# Reading a nanobody's interface with an NlpC/P60 protein

An arginine on a helix of the target, a bacterial NlpC/P60 family protein, meets framework, CDR2 and CDR3 side chains of a nanobody binder all at once. Every structure here, and the effect of every swap, comes from computation rather than measurement.

Target: MSEFGAYIGIPWQEGAAGPDAYDCMSFVAEVQRRHFGIVMPRITIPDYDDVRQLVRLINGHAENEHWQMVAAPRHGDIVFIRHPAHYGVWLDVDGGGVLHCSRWAGVVFNSDSSWHTSGFGRKQYLRHRSRA

Starting nanobody: QVQLVESGGGLAKPGGSLRLSCVATGTIIRSYTTGWYRQAPGKDRELVAEIYPGGNTYYADSVKGRFTISRDDAKNAVYLQMSDLKSEDTAVYYCNIFGGLSRGRITKGENYWGQGTRVTVSS

The predicted pose of the binder on its target:
Amino acid sequence: MSEFGAYIGIPWQEGAAGPDAYDCMSFVAEVQRRHFGIVMPRITIPDYDDVRQLVRLINGHAENEHWQMVAAPRHGDIVFIRHPAHYGVWLDVDGGGVLHCSRWAGVVFNSDSSWHTSGFGRKQYLRHRSRA
Amino acid sequence: QVQLVESGGGLAKPGGSLRLSCVATGTIIRSYTTGWYRQAPGKDRELVAEIYPGGNTYYADSVKGRFTISRDDAKNAVYLQMSDLKSEDTAVYYCNIFGGLSRGRITKGENYWGQGTRVTVSS
């Protein structure tokens, strides 16, 4: 069942961690905690316009002893996008897609079937090792 | 049409206790994530505690061991028992319901807030 619709439209705000606004990573952390029982470490992003620094910070937390890259998504997997640098959560709802907090639209859901129109690049998937 | 009515706030001394109540009408809270948030002057609203449909709970680190969230399904109410109160607990406390069950689809969910109840902890 999907309880995720209540997030749709919550705005993006740099450094926000909910409930009234999120940034892309704090939103993923909220979803993982509430819906998947996974508490993620806090990530401090010093400059959201510094793409290189953001990618380094995300890789240091996303690809580690707790999360592994996988070839195909499963409900609750983290989605990492390098271009532009971004995070979301893959959900097995509406035929599969990504729930994420975008800088321009706040929280939205984008289906896999229409992902190519989203303005985001290729998705990479990360699965928590407790679910592997 | 959904209403959340908080009560139980007030003035307390450090080390004291208060019990907050939130009674919901217009929906059945057992099916949603429900919880307590707080907002101190000049700060963003922050999570205090949540209780999930299955009964599991989550607490902010700042309140673990001092606060307890509970839900009474028969009264359609959620409670926050606050013990060992500290000056940093001074805030307006808000009840929230969040979520909505939708079989296999992303649909508009519910995200409702009460009006808030003020807690002041001062010596």

Numbering runs sequentially along each chain, not by an antibody scheme.

That arginine is R34, and it shares its helix with R33. The binder's CDR2 faces this pair, while its framework residues Y37, R45 and W113 rest on target P19. CDR3 reaches the target's N-terminal segment and a patch formed by I8, V93, D94 and F109.

Each mutant is compared with the working design, meaning the best so far, and a swap is carried forward only where stated.

## F98→D

Binder F98, in CDR3, packs against target A6, Y7 and R34. Is F98→D predicted to help or harm binding?

Result: It harms predicted binding severely. The mutant has no reliable placement on the target. Aspartate could in principle pair with R34, but it probably cannot replace the ring's broad packing surface.

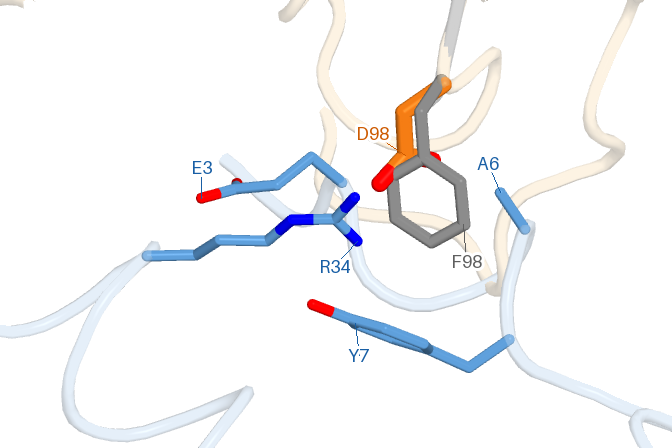
F98→D overlaid on the earlier pose near A6, Y7 and R34, with the old side chain gray, the new one orange and target residues blue. Each close-up shows one of several predicted models, with close polar atoms joined by dashes; the text goes by what most predictions agree on, which may be fewer bonds.

## E50→N

Binder E50, in CDR2, forms salt bridges with target R33 and R34. What happens to predicted affinity with E50→N?

Result: It falls sharply, and the binding position becomes uncertain. Asparagine can still hydrogen-bond, but it is shorter and neutral, so the arginines presumably lose their countercharge.

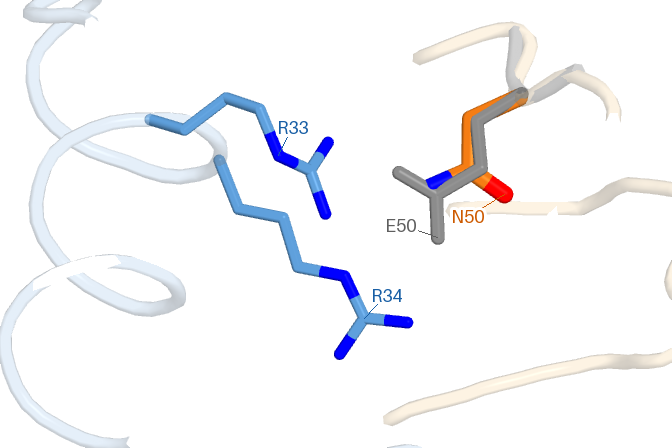
E50→N overlaid on the earlier pose beside target R33 and R34.

## K108→S

Binder K108, in CDR3, only grazes target G5. How does K108→S stack up against the working design on modelled binding?

Result: Behind it, with no dependable docking. So light a contact does not explain the loss.

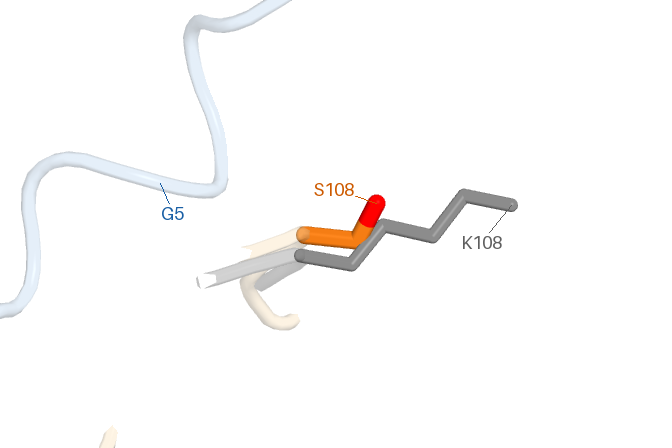
K108→S beside target G5.

## E50→W

Binder E50 pairs with the charges of target R33 and R34. Could E50→W boost predicted binding?

Result: No, it likely reduces binding greatly, and no clear arrangement emerges. Tryptophan can stack against arginine, but like asparagine it probably fails to make up for the missing negative charge.

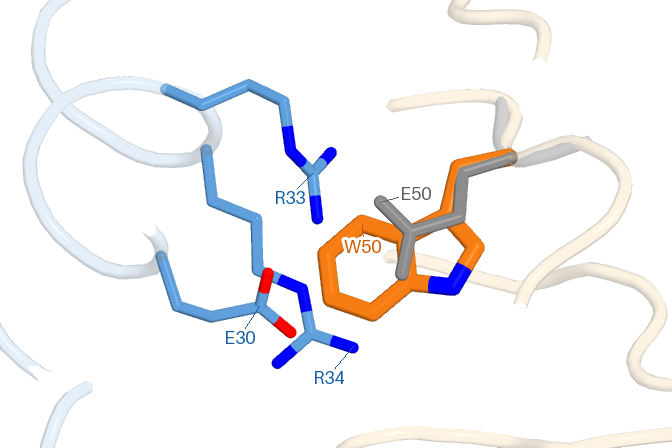
E50→W overlaid on the earlier pose near target E30, R33 and R34.

## R103→S

Binder R103, in CDR3, brushes target M1. Should R103→S be considered a predicted gain in binding?

Result: Yes, it gains, and the swap joins the working design. Serine makes no lasting contact with the target, so the contacts offer no explanation. Perhaps the loop settles more easily without a long, charged side chain here.

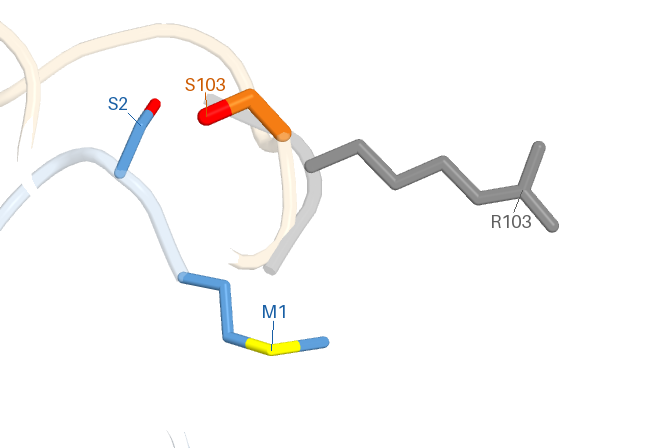
R103→S near target M1 and S2.

## F98→V

Binder F98 lies against target A6, Y7 and R34. Is F98→V expected to help or harm binding?

Result: It does great harm in the prediction, leaving the complex ill-defined. Valine is nonpolar, but probably too small to cover the surface that the ring spans.

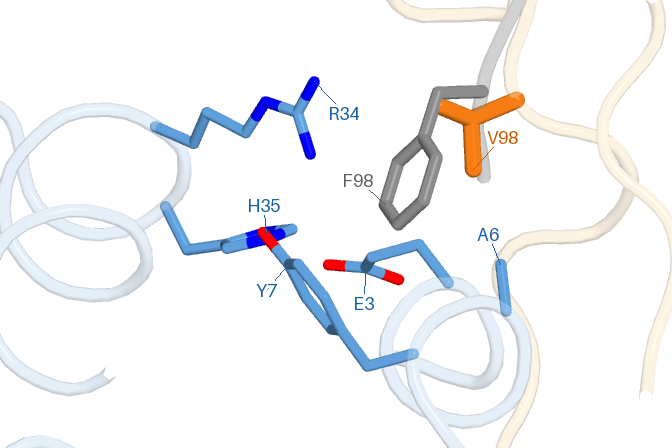
F98→V overlaid on the earlier pose near target A6, Y7 and R34.

## Y52→H

Binder Y52, in CDR2, hydrogen-bonds to target R33 and packs against R34. What does Y52→H do to computed affinity?

Result: It falls steeply, and the nanobody finds no convincing position. Histidine's smaller ring may be unable to reach R33 while also lying against R34.

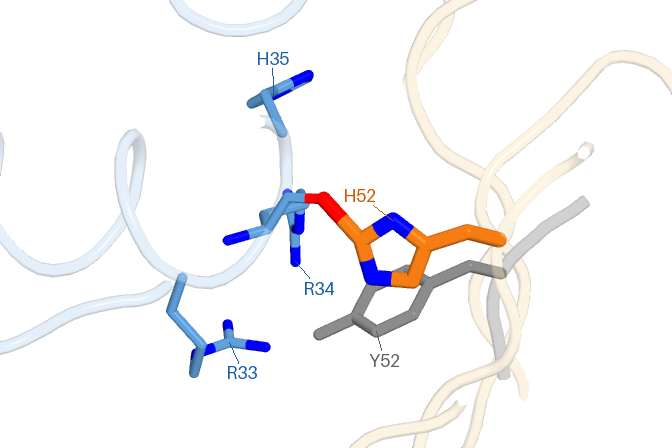
Y52→H near target R33, R34 and H35.

## T107→V

Binder T107, in CDR3, lightly touches target G5 and A6. How does T107→V compare with the working design on predicted binding?

Result: Roughly level, so the swap is not kept. Valine packs against target M1 and S2, and binder R105 regains a backbone hydrogen bond to S2 seen in the starting design. Valine resembles threonine in shape, which may explain the tolerance. Added contacts need not mean a better design.

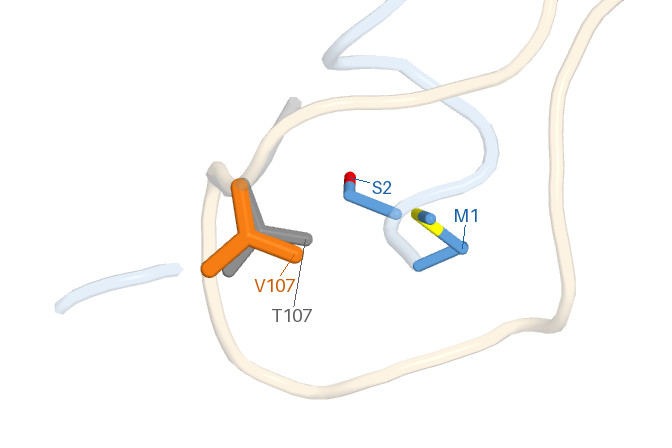
T107→V beside target M1 and S2.

## G99→D

Binder G99, in CDR3, skims target E3 and A6. Could G99→D strengthen modelled binding?

Result: No, it likely weakens binding greatly, and the placement becomes unreliable. Aspartate may repel E3, or the loop may need glycine's small size and flexibility.

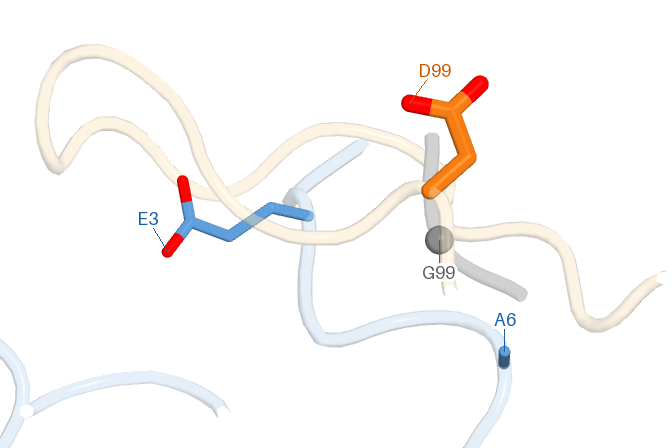
G99→D near target E3 and A6.

## F98→L

Binder F98 sets its ring against target A6, Y7 and R34. Does F98→L count as a predicted gain in binding?

Result: No, it loses heavily, with no settled binding mode. Even a sizeable nonpolar side chain falls short, which suggests that the flat aromatic face matters. Such a face suits both a tyrosine neighbour and arginine's planar, charged tip.

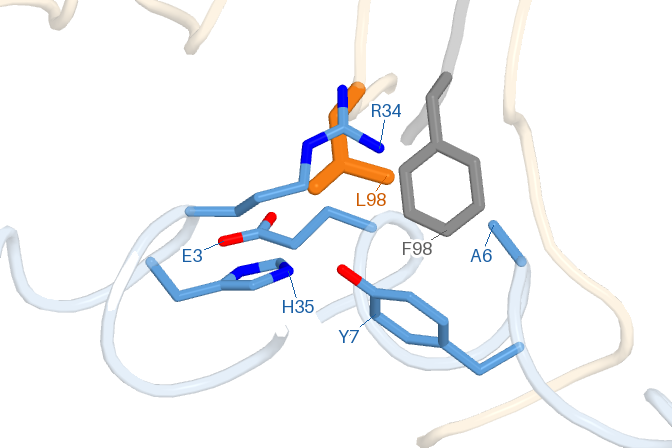
F98→L near target A6, Y7 and R34.

## G104→R

Binder G104, in CDR3, shares a backbone hydrogen bond with the backbone of target D94. Is G104→R predicted to help or harm binding?

Result: It helps, and the working design now carries R103→S/G104→R. The bond to D94 persists. Binder L101 gains backbone-to-backbone hydrogen bonds with target M1 and E3, and binder S103 packs against S2. The arginine forms no salt bridge, so the benefit may come from restraining the loop in a shape that fits the target's N-terminus.

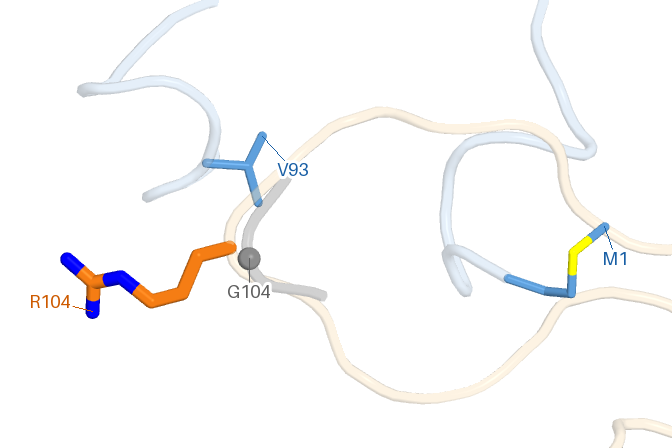
G104→R near target M1 and V93.

## S102→Y

In the working design, binder S102 of CDR3 has only slight contact with target E3. What happens to expected affinity with S102→Y?

Result: It falls sharply. Tyrosine packs against target F4, H75 and V93 and hydrogen-bonds to the backbone of D92. However, the backbone bonds from binder L101 to M1 and from binder R105 to S2 disappear. The bulky ring probably gains its contacts by pulling the loop away from the N-terminus.

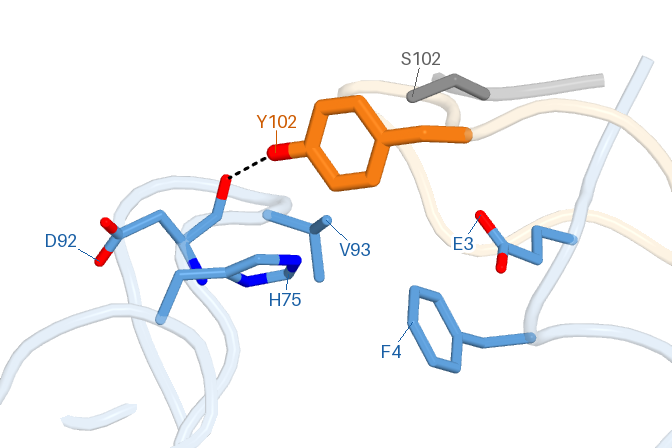
S102→Y among target E3, F4, H75, D92 and V93.

## E50→Y

Binder E50 holds target R33 and R34 through salt bridges. Where does E50→Y stand against the working design on predicted binding?

Result: Far behind it, without a trustworthy fit. Asparagine, tryptophan and tyrosine differ widely in size, yet all are neutral, pointing to lost charge as the shared cause.

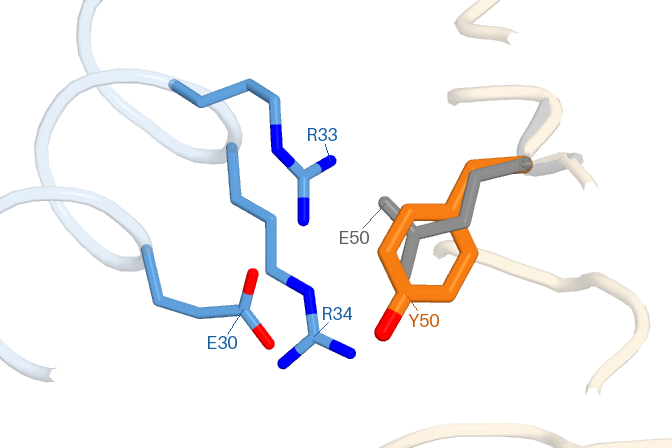
E50→Y overlaid on the earlier pose near target E30, R33 and R34.

## Y58→R

Binder Y58, in CDR2, packs against target R33. Could Y58→R improve computed binding?

Result: No, it likely cuts binding drastically, and the docking is left in doubt. The swap removes an aromatic partner for R33 and brings in a like charge, and either could be responsible.

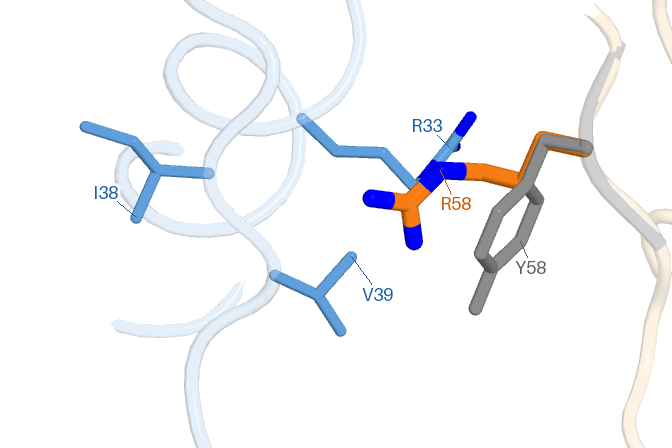
Y58→R near target R33, I38 and V39.

## F98→R

Binder F98 covers target A6, Y7 and R34. Should F98→R be classed as a predicted gain in binding?

Result: No, it loses badly, and no firm orientation emerges. Repulsion from R34 may contribute, but the simplest reading across all the swaps here is that the aromatic ring is missed.

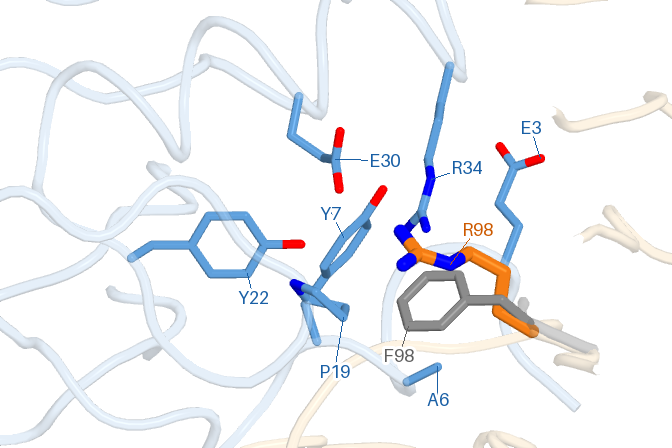
F98→R overlaid on the earlier pose near target A6, Y7, E30 and R34.

## I106→P

Binder I106, in CDR3, packs against target I8, V93 and F109 and makes a backbone hydrogen bond to D94. Is I106→P expected to help or harm binding?

Result: It harms predicted binding severely, and the mutant cannot be placed with confidence. Proline has less nonpolar reach, lacks a backbone NH and constrains the loop, so it may disrupt both the packing and the hydrogen bond.

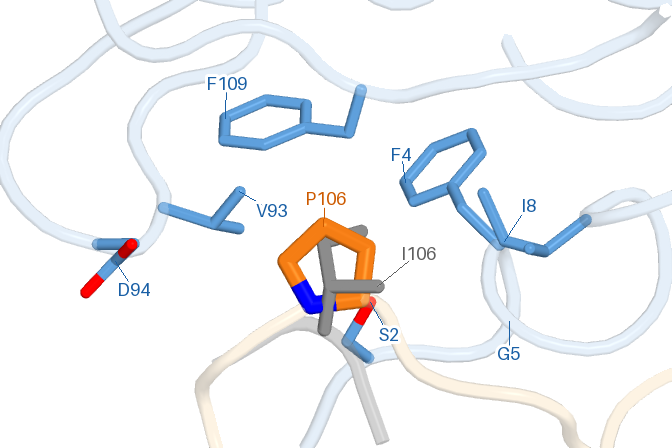
I106→P near target I8, V93, D94 and F109.

## E110→A

Binder E110, in CDR3, sits at the fringe of target M1 and A6. What becomes of predicted affinity with E110→A?

Result: It rises, and the swap is kept. Alanine touches the same residues just as lightly, and binder S103 stops packing against S2, so the contacts do not account for the gain. Removing an unpaired charge at the edge of the interface is one possible reason.

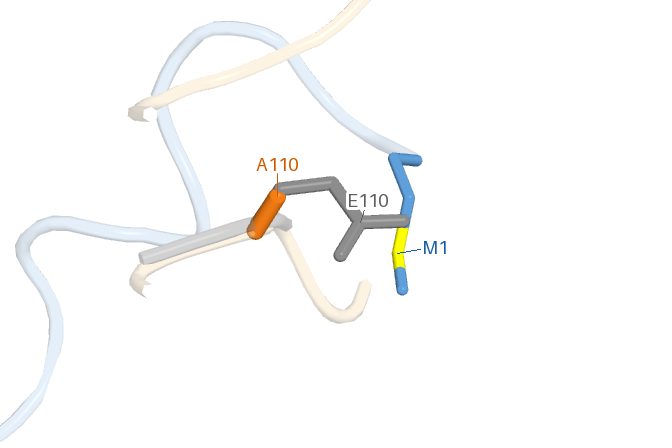
E110→A near target M1.

## What this target wants from a binder

The best design overall carries R103→S/G104→R/E110→A, all in CDR3. Its predicted binding is far better than the start's, and its interface is modelled with confidence.

Final nanobody: QVQLVESGGGLAKPGGSLRLSCVATGTIIRSYTTGWYRQAPGKDRELVAEIYPGGNTYYADSVKGRFTISRDDAKNAVYLQMSDLKSEDTAVYYCNIFGGLSSRRITKGANYWGQGTRVTVSS

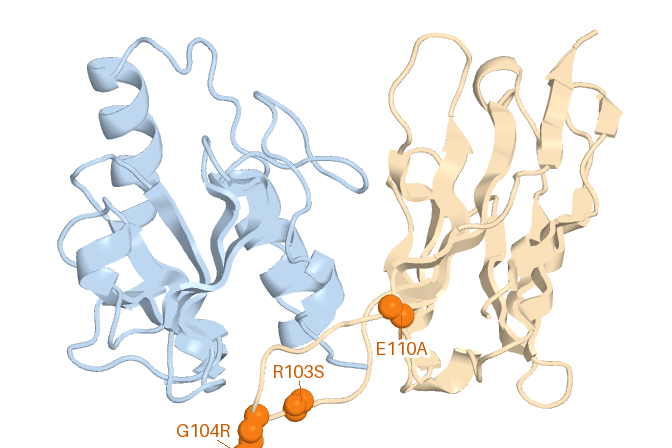
The whole final complex, with the target pale blue, the binder pale orange and the side chains changed from the start as orange spheres.

At target R33 and R34, the predictions favor a negative charge flanked by aromatic rings. Binder E50 supplies the salt bridges, Y52 and Y58 lie against the arginines, and F98 spans R34, A6 and Y7. The nonpolar patch of target I8, V93 and F109 suits a hydrophobic side chain like binder I106, whose backbone is also free to bond to D94. The framework contacts of Y37, R45 and W113 around target P19 persist but go untested.

Along the target's N-terminus, the predictions favor a CDR3 that pairs through its backbone. In the final design, binder L101 bonds to M1 and E3, and R105 and K108 bond to S2, while Y32 and Y112 pack against M1. The gains come from side chains with little direct contact: serine at 103, arginine at 104 and alanine at 110. Light contact is no guarantee of tolerance, though, since G99, S102 and K108 each fare better than the replacement tried.

The predictions argue against neutralizing binder position 50, giving up the ring at 98, or shrinking the one at 52. They also disfavor arginine at 58, aspartate at 99, proline at 106, serine at 108, and a bulky ring at 102 that trades backbone pairing for new packing.